Editing a minibinder against a ribonuclease P protein

The target is the ribonuclease P protein component from Planctomycetota.

Target sequence: MKKNGHPKSARLCAGADFKAVLEHKLFARNGLMTLYAKPNADKKTRFGVSVSSKTASAVGRNRLKRLSREAFRLNRDAVRSNFDYLIIFSPLLSRSKSCDINKLSLKDVRGSFLELLERIYKRIEN

Starting minibinder sequence: GYEENKALADRLLDILIEVDRQLQEAPGDEELRDRVDYAAMEYNIQSYKTYIAMKRAEAEEAAAQ

Co-folded model of the target and the binder:
């Protein structure tokens, strides 16, 4: 696949696209997030991220979204084409005593994302 | 509308919290893990519907001014 620097074609649009990915029900979950995936017909990988107000403040939500987009960008060689991807951060994080969401790093988000990608791909192969 | 969607999302979150608590007490229980994963998915869908309902209400309020 050729690498391109043109932005915006990789973003999953809110609305019907989020709903379709969620309802496809191909997912893997860990303590930080759930990663959803759905095959798409146009062969462009698209990526979306959602963080509810139950998870974090507005500033915290924007930070988590930025970290997620960066994790996706840094790992696009590991990401299969022909899929829409959606990250949803766990609403339970605000209740966690073992996780301070304000201290989550890019390494934490990247590691979580790669773990879940691998698990999703194993489910597809079955 | 928004209020109905929010009430449903709150109830689904309470269910997720409870089944997650049960899993913490029995972390090797695969059936409980599946229940937590399903509850999280149901909450995620409803939370998204609630967000959309909020945005529609905000747009309608802005258009009325």
């Amino acid at each position: 696949m050729k690498k391109n620097g043109h932005p915006k074609s990789a973003r999953l649009c809110a609305g019907a696209d989020f709903k379709a990915v969620l309802e496809h029900k191909l997912f893997a979950r860990n303590g930080l997030m759930t990663l959803y995936a759905k095959p798409n017909a146009d062969k462009k990988t698209r990526f979306g991220v959602s963080v509810s107000s139950k998870t974090a403040s507005a500033v915290g939500r924007n930070r988590l979204k930025r970290l997620s987009r960066e994790a996706f960008r840094l790992n696009r060689d590991a990401v299969r084409s022909n899929f829409d991807y959606l990250i949803i951060f766990s609403p339970l994080l605000s209740r966690s005593k073992s996780c301070d969401i304000n201290k989550l790093s890019l390494k934490d988000v990247r590691g979580s994302f790669l773990e879940l990608l691998e698990r999703i791909y194993k489910r597809i192969e079955n | 509308g928004y209020e109905e969607n929010k009430a449903l999302a709150d109830r689904l979150l309470d269910i997720l919290i409870e089944v997650d608590r049960q899993l913490q007490e029995a972390p090797g229980d695969e059936e409980l893990r599946d229940r937590v994963d399903y509850a999280a998915m149901e909450y995620n869908i409803q939370s998204y519907k609630t967000y959309i309902a909020m945005k529609r209400a905000e747009a309608e309020e802005a258009a009325a001014q």

Every structure and every effect on binding described here is a computer prediction, not a measurement.

1. What happens when A40G removes a methyl group from the binder's second helix? The predicted effect is positive, and this variant becomes the parent, the design on which further edits are made. Alanine only grazes the target's R29 and Y36, and glycine does the same, so the contacts do not explain the gain. Glycine usually destabilizes a helix, but here it may leave a little more room beside those two large target side chains.

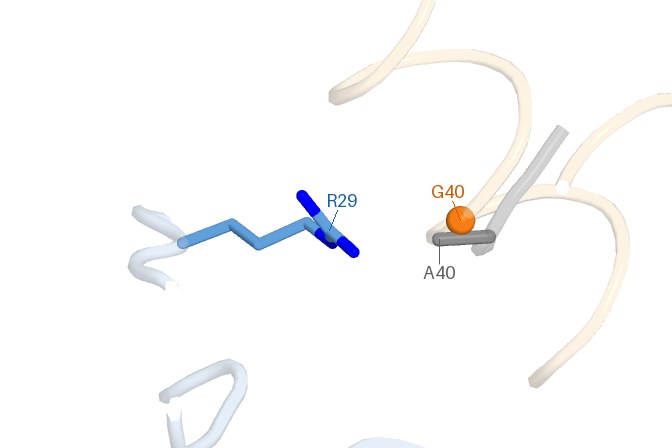
A40G beside the target's R29, with the old side chain in gray, the new one in orange and target residues in blue. Here and below, any dashes link polar atoms that lie close in one sampled model; some don't hold up in repeat predictions, and the text doesn't count them.

2. How does the binder respond to L13D, which puts an acid in its first helix? Computed binding goes down, and the parent keeps L13. The leucine rests against the target's K54 and P91, whereas the aspartate leaves both and forms a salt bridge with the target's R95. Elsewhere, the binder's M41 gains a backbone hydrogen bond to the target's Y36 and its E42 pairs with the target's K25, while its Y48 loses contact with the target's G15. The new polar contacts apparently do not repay the loss of nonpolar cover over the proline ring and the lysine's carbon chain.

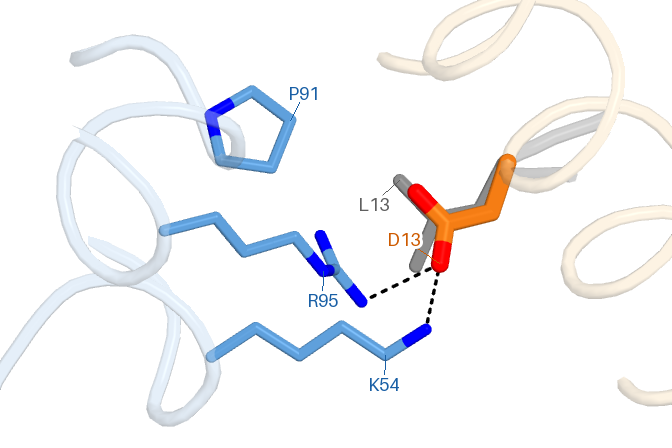
L13D with the target's K54, P91 and R95.

3. Does it matter if V36A shortens a side chain in the second helix? Predicted affinity is about the same, so the edit is not carried forward. The binder's valine just brushes the target's R29, and with alanine the backbone accepts a hydrogen bond from that arginine. A hydrogen bond at the edge of an interface competes with water, which may be why this one brings no clear benefit.

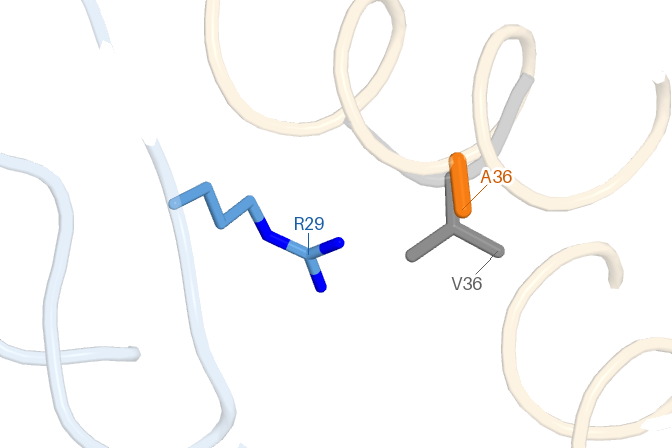
V36A next to the target's R29.

4. What do D37I and Y48F do together in the second helix? The variant ranks far worse and is dropped. In the parent, D37 lies against the target's F27 and R29 and makes a salt bridge with the arginine. The binder's Y48 touches the target's G15, F18, K19 and L22, and hydrogen bonds to the G15 backbone. The variant cannot be placed reliably on the target, so there are no new contacts to interpret. Each edit removes a polar anchor, a carboxylate in one case and a hydroxyl in the other, but their effects cannot be separated here.

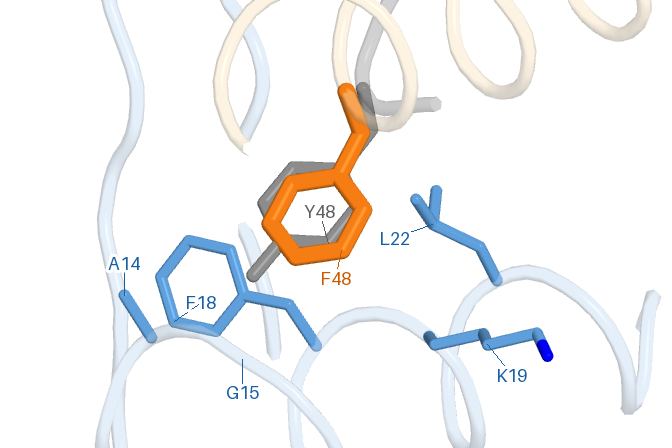
Y48F with the target's A14, G15, F18, K19 and L22.

5. And what of Y48I on its own? This edit is computed to be favorable, and the variant becomes the parent. Isoleucine gives up the tyrosine's contact and hydrogen bond with the target's G15 but stays against F18, K19 and L22, on a target helix. The binder's neighboring K49 now also leans on the target's K19. The hydrogen bond is therefore dispensable, and a smaller aliphatic side chain seems to fit this largely nonpolar patch better than the tyrosine ring.

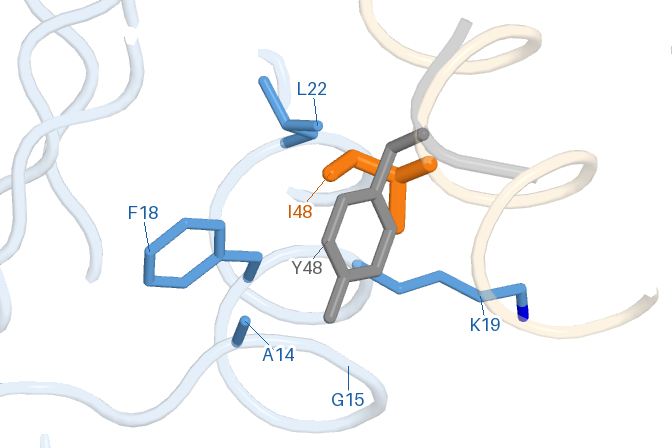
Y48I with the target's A14, G15, F18, K19 and L22.

6. What follows when D37E lengthens an acid by one carbon? Predicted affinity is lower, and the parent retains D37. Glutamate still touches the target's F27, but it loses both the close contact and the salt bridge with R29, on the same target strand. Since the charge is unchanged, the likely problem is reach: the longer side chain carries its carboxylate away from the spot where aspartate meets the arginine.

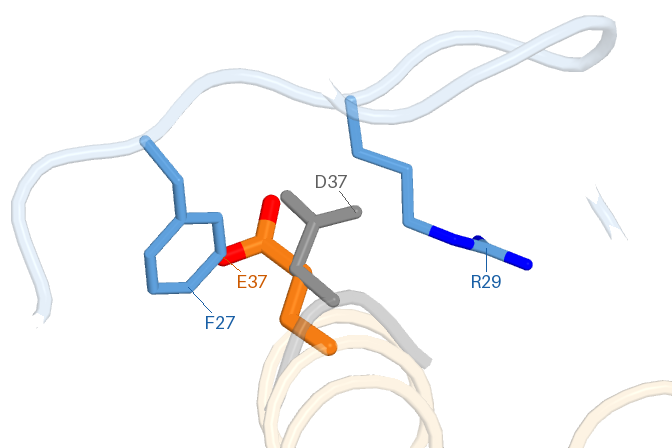
D37E with the target's F27 and R29.

7. How does I52T, farther along the second helix, affect the design? The predicted effect is negative, so I52 stays. Isoleucine sits against the target's G15 and K19, while threonine keeps no lasting contact with the target. The binder's K49 also loses its contact with the target's K19, and its D37 no longer lies closely against the target's R29. Threonine is branched like isoleucine but shorter and more polar, and it probably cannot cover the same surface.

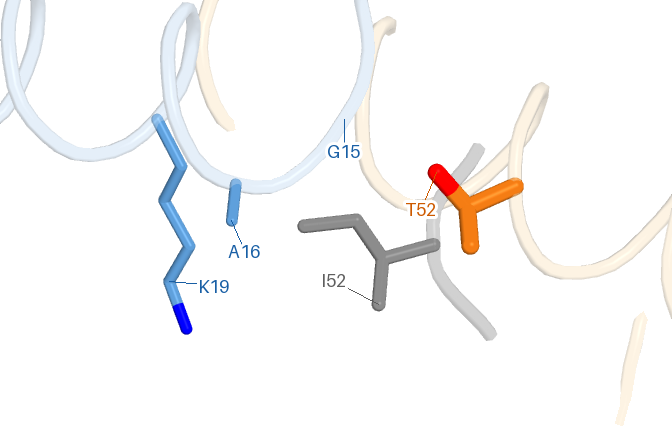
I52T with the target's G15, A16 and K19.

8. What about a larger side chain at the same position, I52F? This variant ranks worse than the parent and is set aside. Phenylalanine keeps the contact with the target's G15 and reaches its C13 and F18, but leaves K19. Once again the binder's D37 loses its close contact with the target's R29, which suggests that the ring nudges the whole helix. Taken with the threonine result, this implies that position 52 depends on size and shape as well as on being nonpolar.

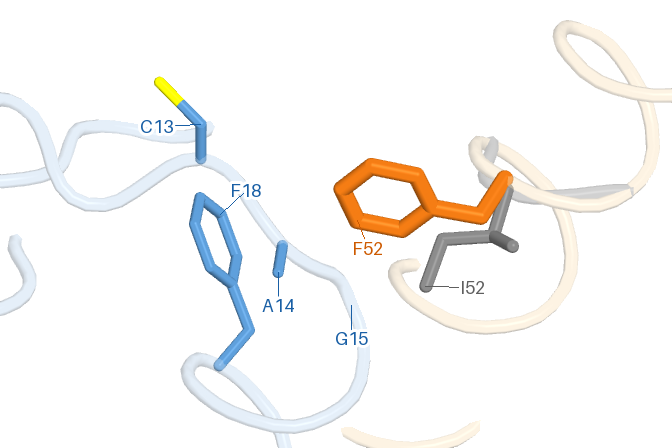
I52F with the target's C13, A14, G15 and F18, the old binder being laid onto the new pose.

9. What is the result of N44E, which adds a charge to the middle of the second helix? Computed binding goes up, and the variant takes over as the parent. Asparagine hydrogen bonds to the target's Y36 and touches its I88. Glutamate keeps both interactions, presses more closely against Y36 and forms a salt bridge with the target's R29. The binder's D37 loses its own salt bridge to R29, so the arginine has in effect changed partners. The gain may come from the closer fit to the tyrosine, or from having a second acid near a positive part of the target.

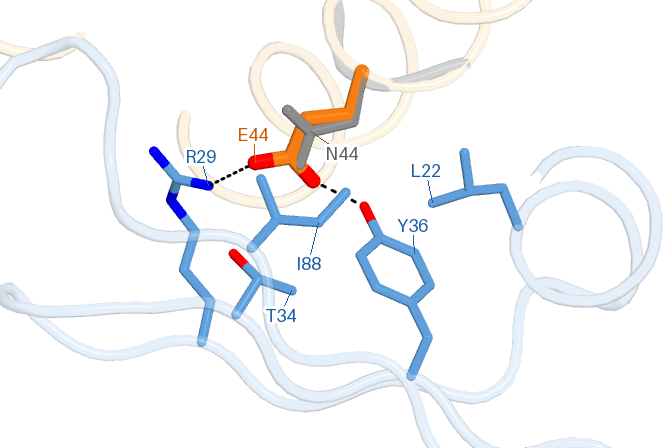
N44E with the target's L22, R29, T34, Y36 and I88.

10. Does Y51F, the removal of a hydroxyl, make a difference? The predicted effect is neutral, and the parent keeps its tyrosine. Both rings lie against A14 and G15 in a target loop. The contact appears to come from the ring itself, with the hydroxyl contributing little.

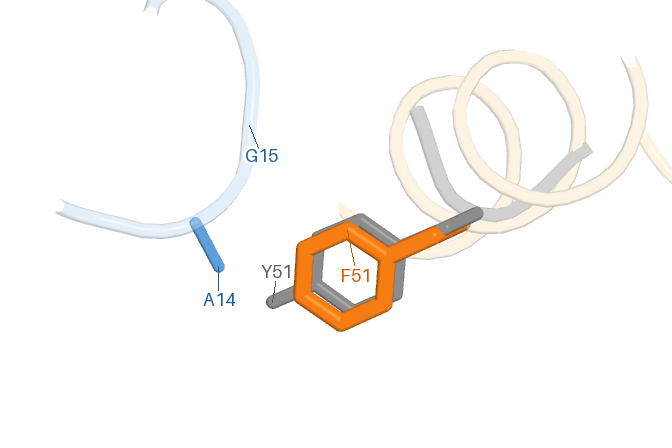
Y51F with the target's A14 and G15.

11. How does D37E fare now that the parent carries E44? The edit is again computed to be unfavorable and is not kept. The aspartate rests on the target's F27 and R29, while the glutamate leaves both for a salt bridge with the target's R119. The binder's E44 also picks up a hydrogen bond to the target's T34. Because D37 has no salt bridge to lose in this parent, its value seems to lie partly in how snugly the short side chain fits against the target strand.

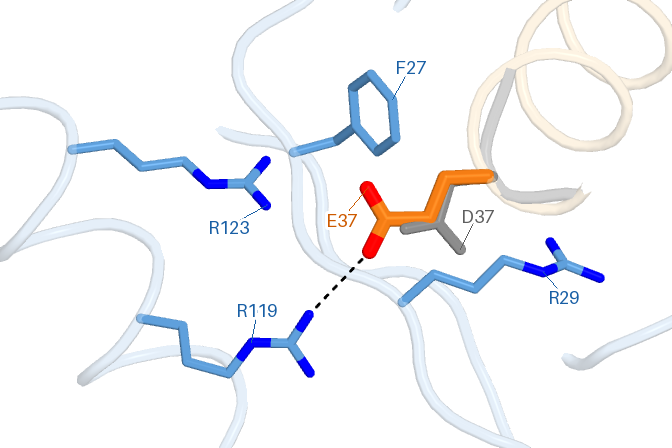
D37E with the target's F27, R29, R119 and R123.

12. What comes of combining I17E and L23Y in the first helix? The variant ranks about level with the parent, and neither edit is retained. Isoleucine touches the target's R95, and glutamate keeps that contact while adding a salt bridge. Binder position 23 makes no sustained contact as either leucine or tyrosine. Meanwhile, the binder's R33 comes close to the target's R119, bringing two positive charges together. That repulsion could offset the salt bridge, or both could be too exposed to matter, and the paired edits leave the question open.

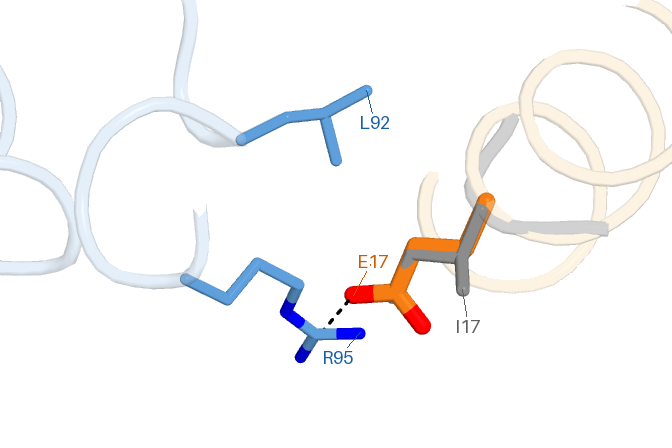
I17E with the target's L92 and R95.

13. What if D37N and E44N turn two of the binder's acids into amides? Predicted affinity is far lower, and the parent keeps both acids. N37 touches the target's F27 but no longer its R29. N44 still hydrogen bonds to the target's Y36 and contacts L22, Y36 and I88, but has no salt bridge to R29. The binder's I45 also loses contact with the target's E23. Neither edit can be blamed alone, but together they leave R29 without an acidic partner, a plausible reason for so large a drop.

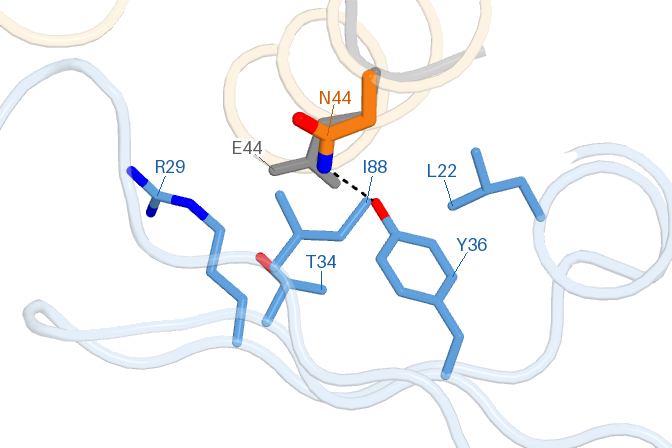
E44N with the target's L22, R29, T34, Y36 and I88.

14. How does D20F play out in the first helix? Computed binding falls sharply, so D20 remains. Both aspartate and phenylalanine touch the target's L92, and the contacts do not account for the loss. A ring beside a leucine might seem a natural match, but it may be too bulky here, or the negative charge may be useful against this lysine- and arginine-rich target even without a salt bridge.

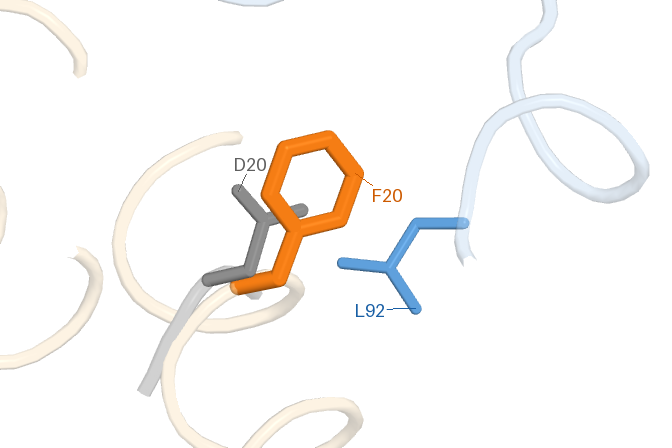
D20F next to the target's L92.

15. What happens when E44D and I48M are made together? The variant ranks better and becomes the parent. The shorter D44 keeps the hydrogen bond to the target's Y36 and the contacts with Y36 and I88. It gives up the salt bridge with the target's R29, which returns to the binder's D37. Methionine touches the same target residues as isoleucine did, F18, K19 and L22. Its flexible chain may settle into that patch more easily, or the two aspartates may share the polar contacts more comfortably. The gain belongs to the pair, since neither edit is tested separately.

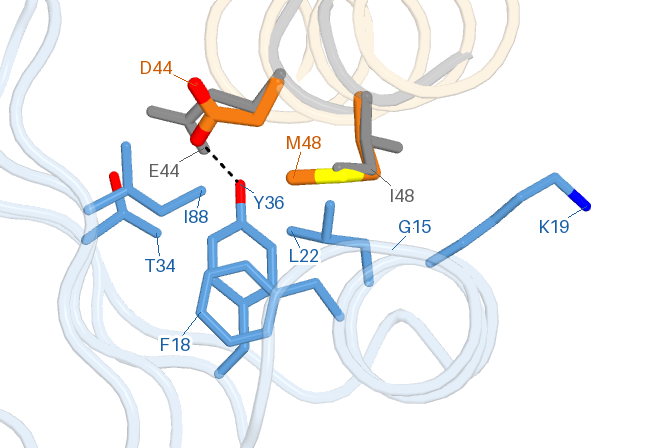
E44D and I48M with the target's G15, F18, K19, L22, T34, Y36 and I88.

16. What does L13F, an aromatic ring in the first helix, change? Computed binding holds about steady, and the edit is left out. Phenylalanine keeps the leucine's contacts with the target's K54 and P91 and extends to its L92, while the binder's Y43 gains a contact with the target's K54. Set beside the result for aspartate, this suggests that position 13 needs a nonpolar side chain but gains little from extra bulk.

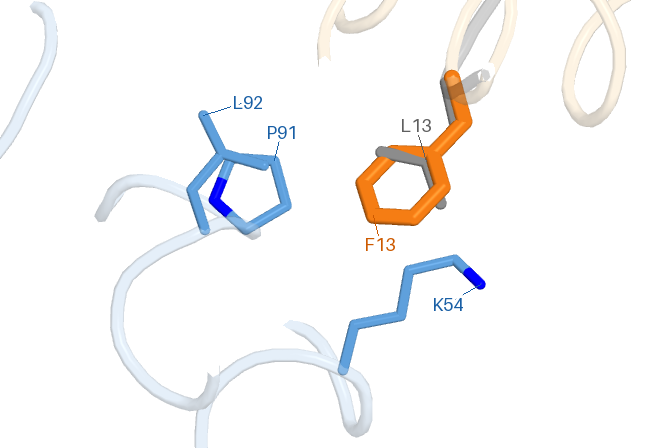
L13F with the target's K54, P91 and L92.

17. Does E42Y, which trades an acid for a ring, alter the ranking? The variant ranks about the same, so the parent is unchanged. Either side chain only skims the target's K25, although the binder's Y38 gains a contact with the target's F27. Position 42 seems too peripheral for this change in chemistry to count for much.

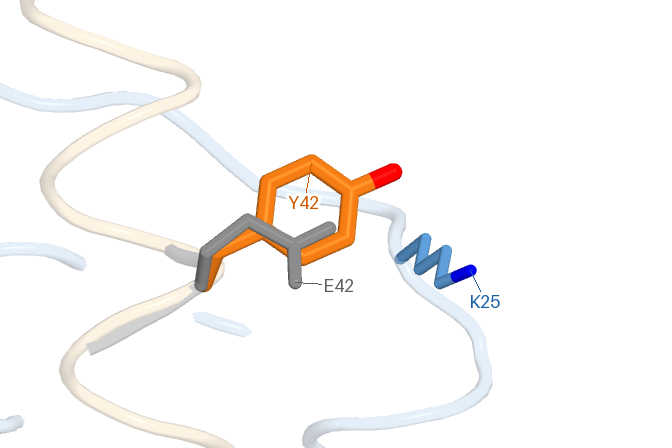
E42Y near the target's K25.

18. How does V36L, a longer side chain in the second helix, compare? Predicted affinity is essentially unchanged, and V36 stays. Leucine makes a fuller contact with the target's R29 than the glancing one made by valine. With alanine also neutral in an earlier parent, this binder position appears to tolerate small and medium nonpolar side chains alike.

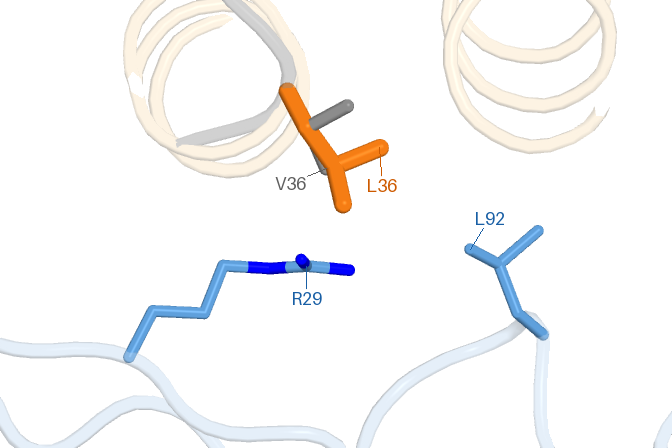
V36L with the target's R29 and L92.

The best design overall is the variant from trial 15, which differs from the start by A40G, N44D and Y48M. It ranks far better than the starting design, and its interface is predicted with confidence.

Final sequence: GYEENKALADRLLDILIEVDRQLQEAPGDEELRDRVDYAGMEYDIQSMKTYIAMKRAEAEEAAAQ

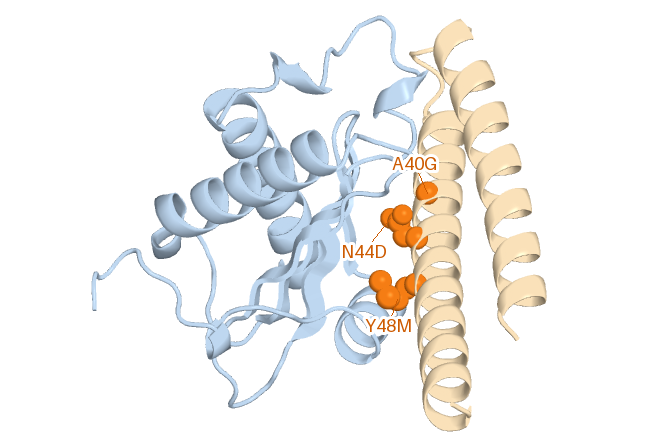
The whole final complex, with the target in pale blue, the binder in pale orange and the side chains that differ from the start as orange spheres.

What does this target want from a binder? Along the binder's second helix, the predictions favor acids facing the target's strands. Position 37 does best as aspartate, lying against the target's F27 and pairing with its R29. Position 44 favors an acid that hydrogen bonds to the target's Y36 and touches its I88, either glutamate or, alongside M48, aspartate. Between them, glycine is preferred to alanine at position 40.

Farther along, the predictions favor medium-sized nonpolar side chains: methionine or isoleucine at 48 against the target's F18, K19 and L22, and isoleucine at 52 against its G15 and K19. The binder's M41, Y43, I45, K49 and Y51 fill out this face. On the first helix, they favor leucine or phenylalanine at 13 over the target's K54 and P91, and aspartate at 20 beside its L92, with the binder's L16 and I17 touching the target's L92 and R95.

The predictions argue against lengthening D37, neutralizing both acids near the target's R29, combining D37I with Y48F, placing an acid at 13 or phenylalanine at 20, and exchanging I52 for a smaller polar or larger aromatic side chain. The edits tried at binder positions 36, 42 and 51 make little difference. Across these variants, a new salt bridge or an extra contact is not enough in itself to raise predicted affinity, especially when it displaces a side chain that already fits.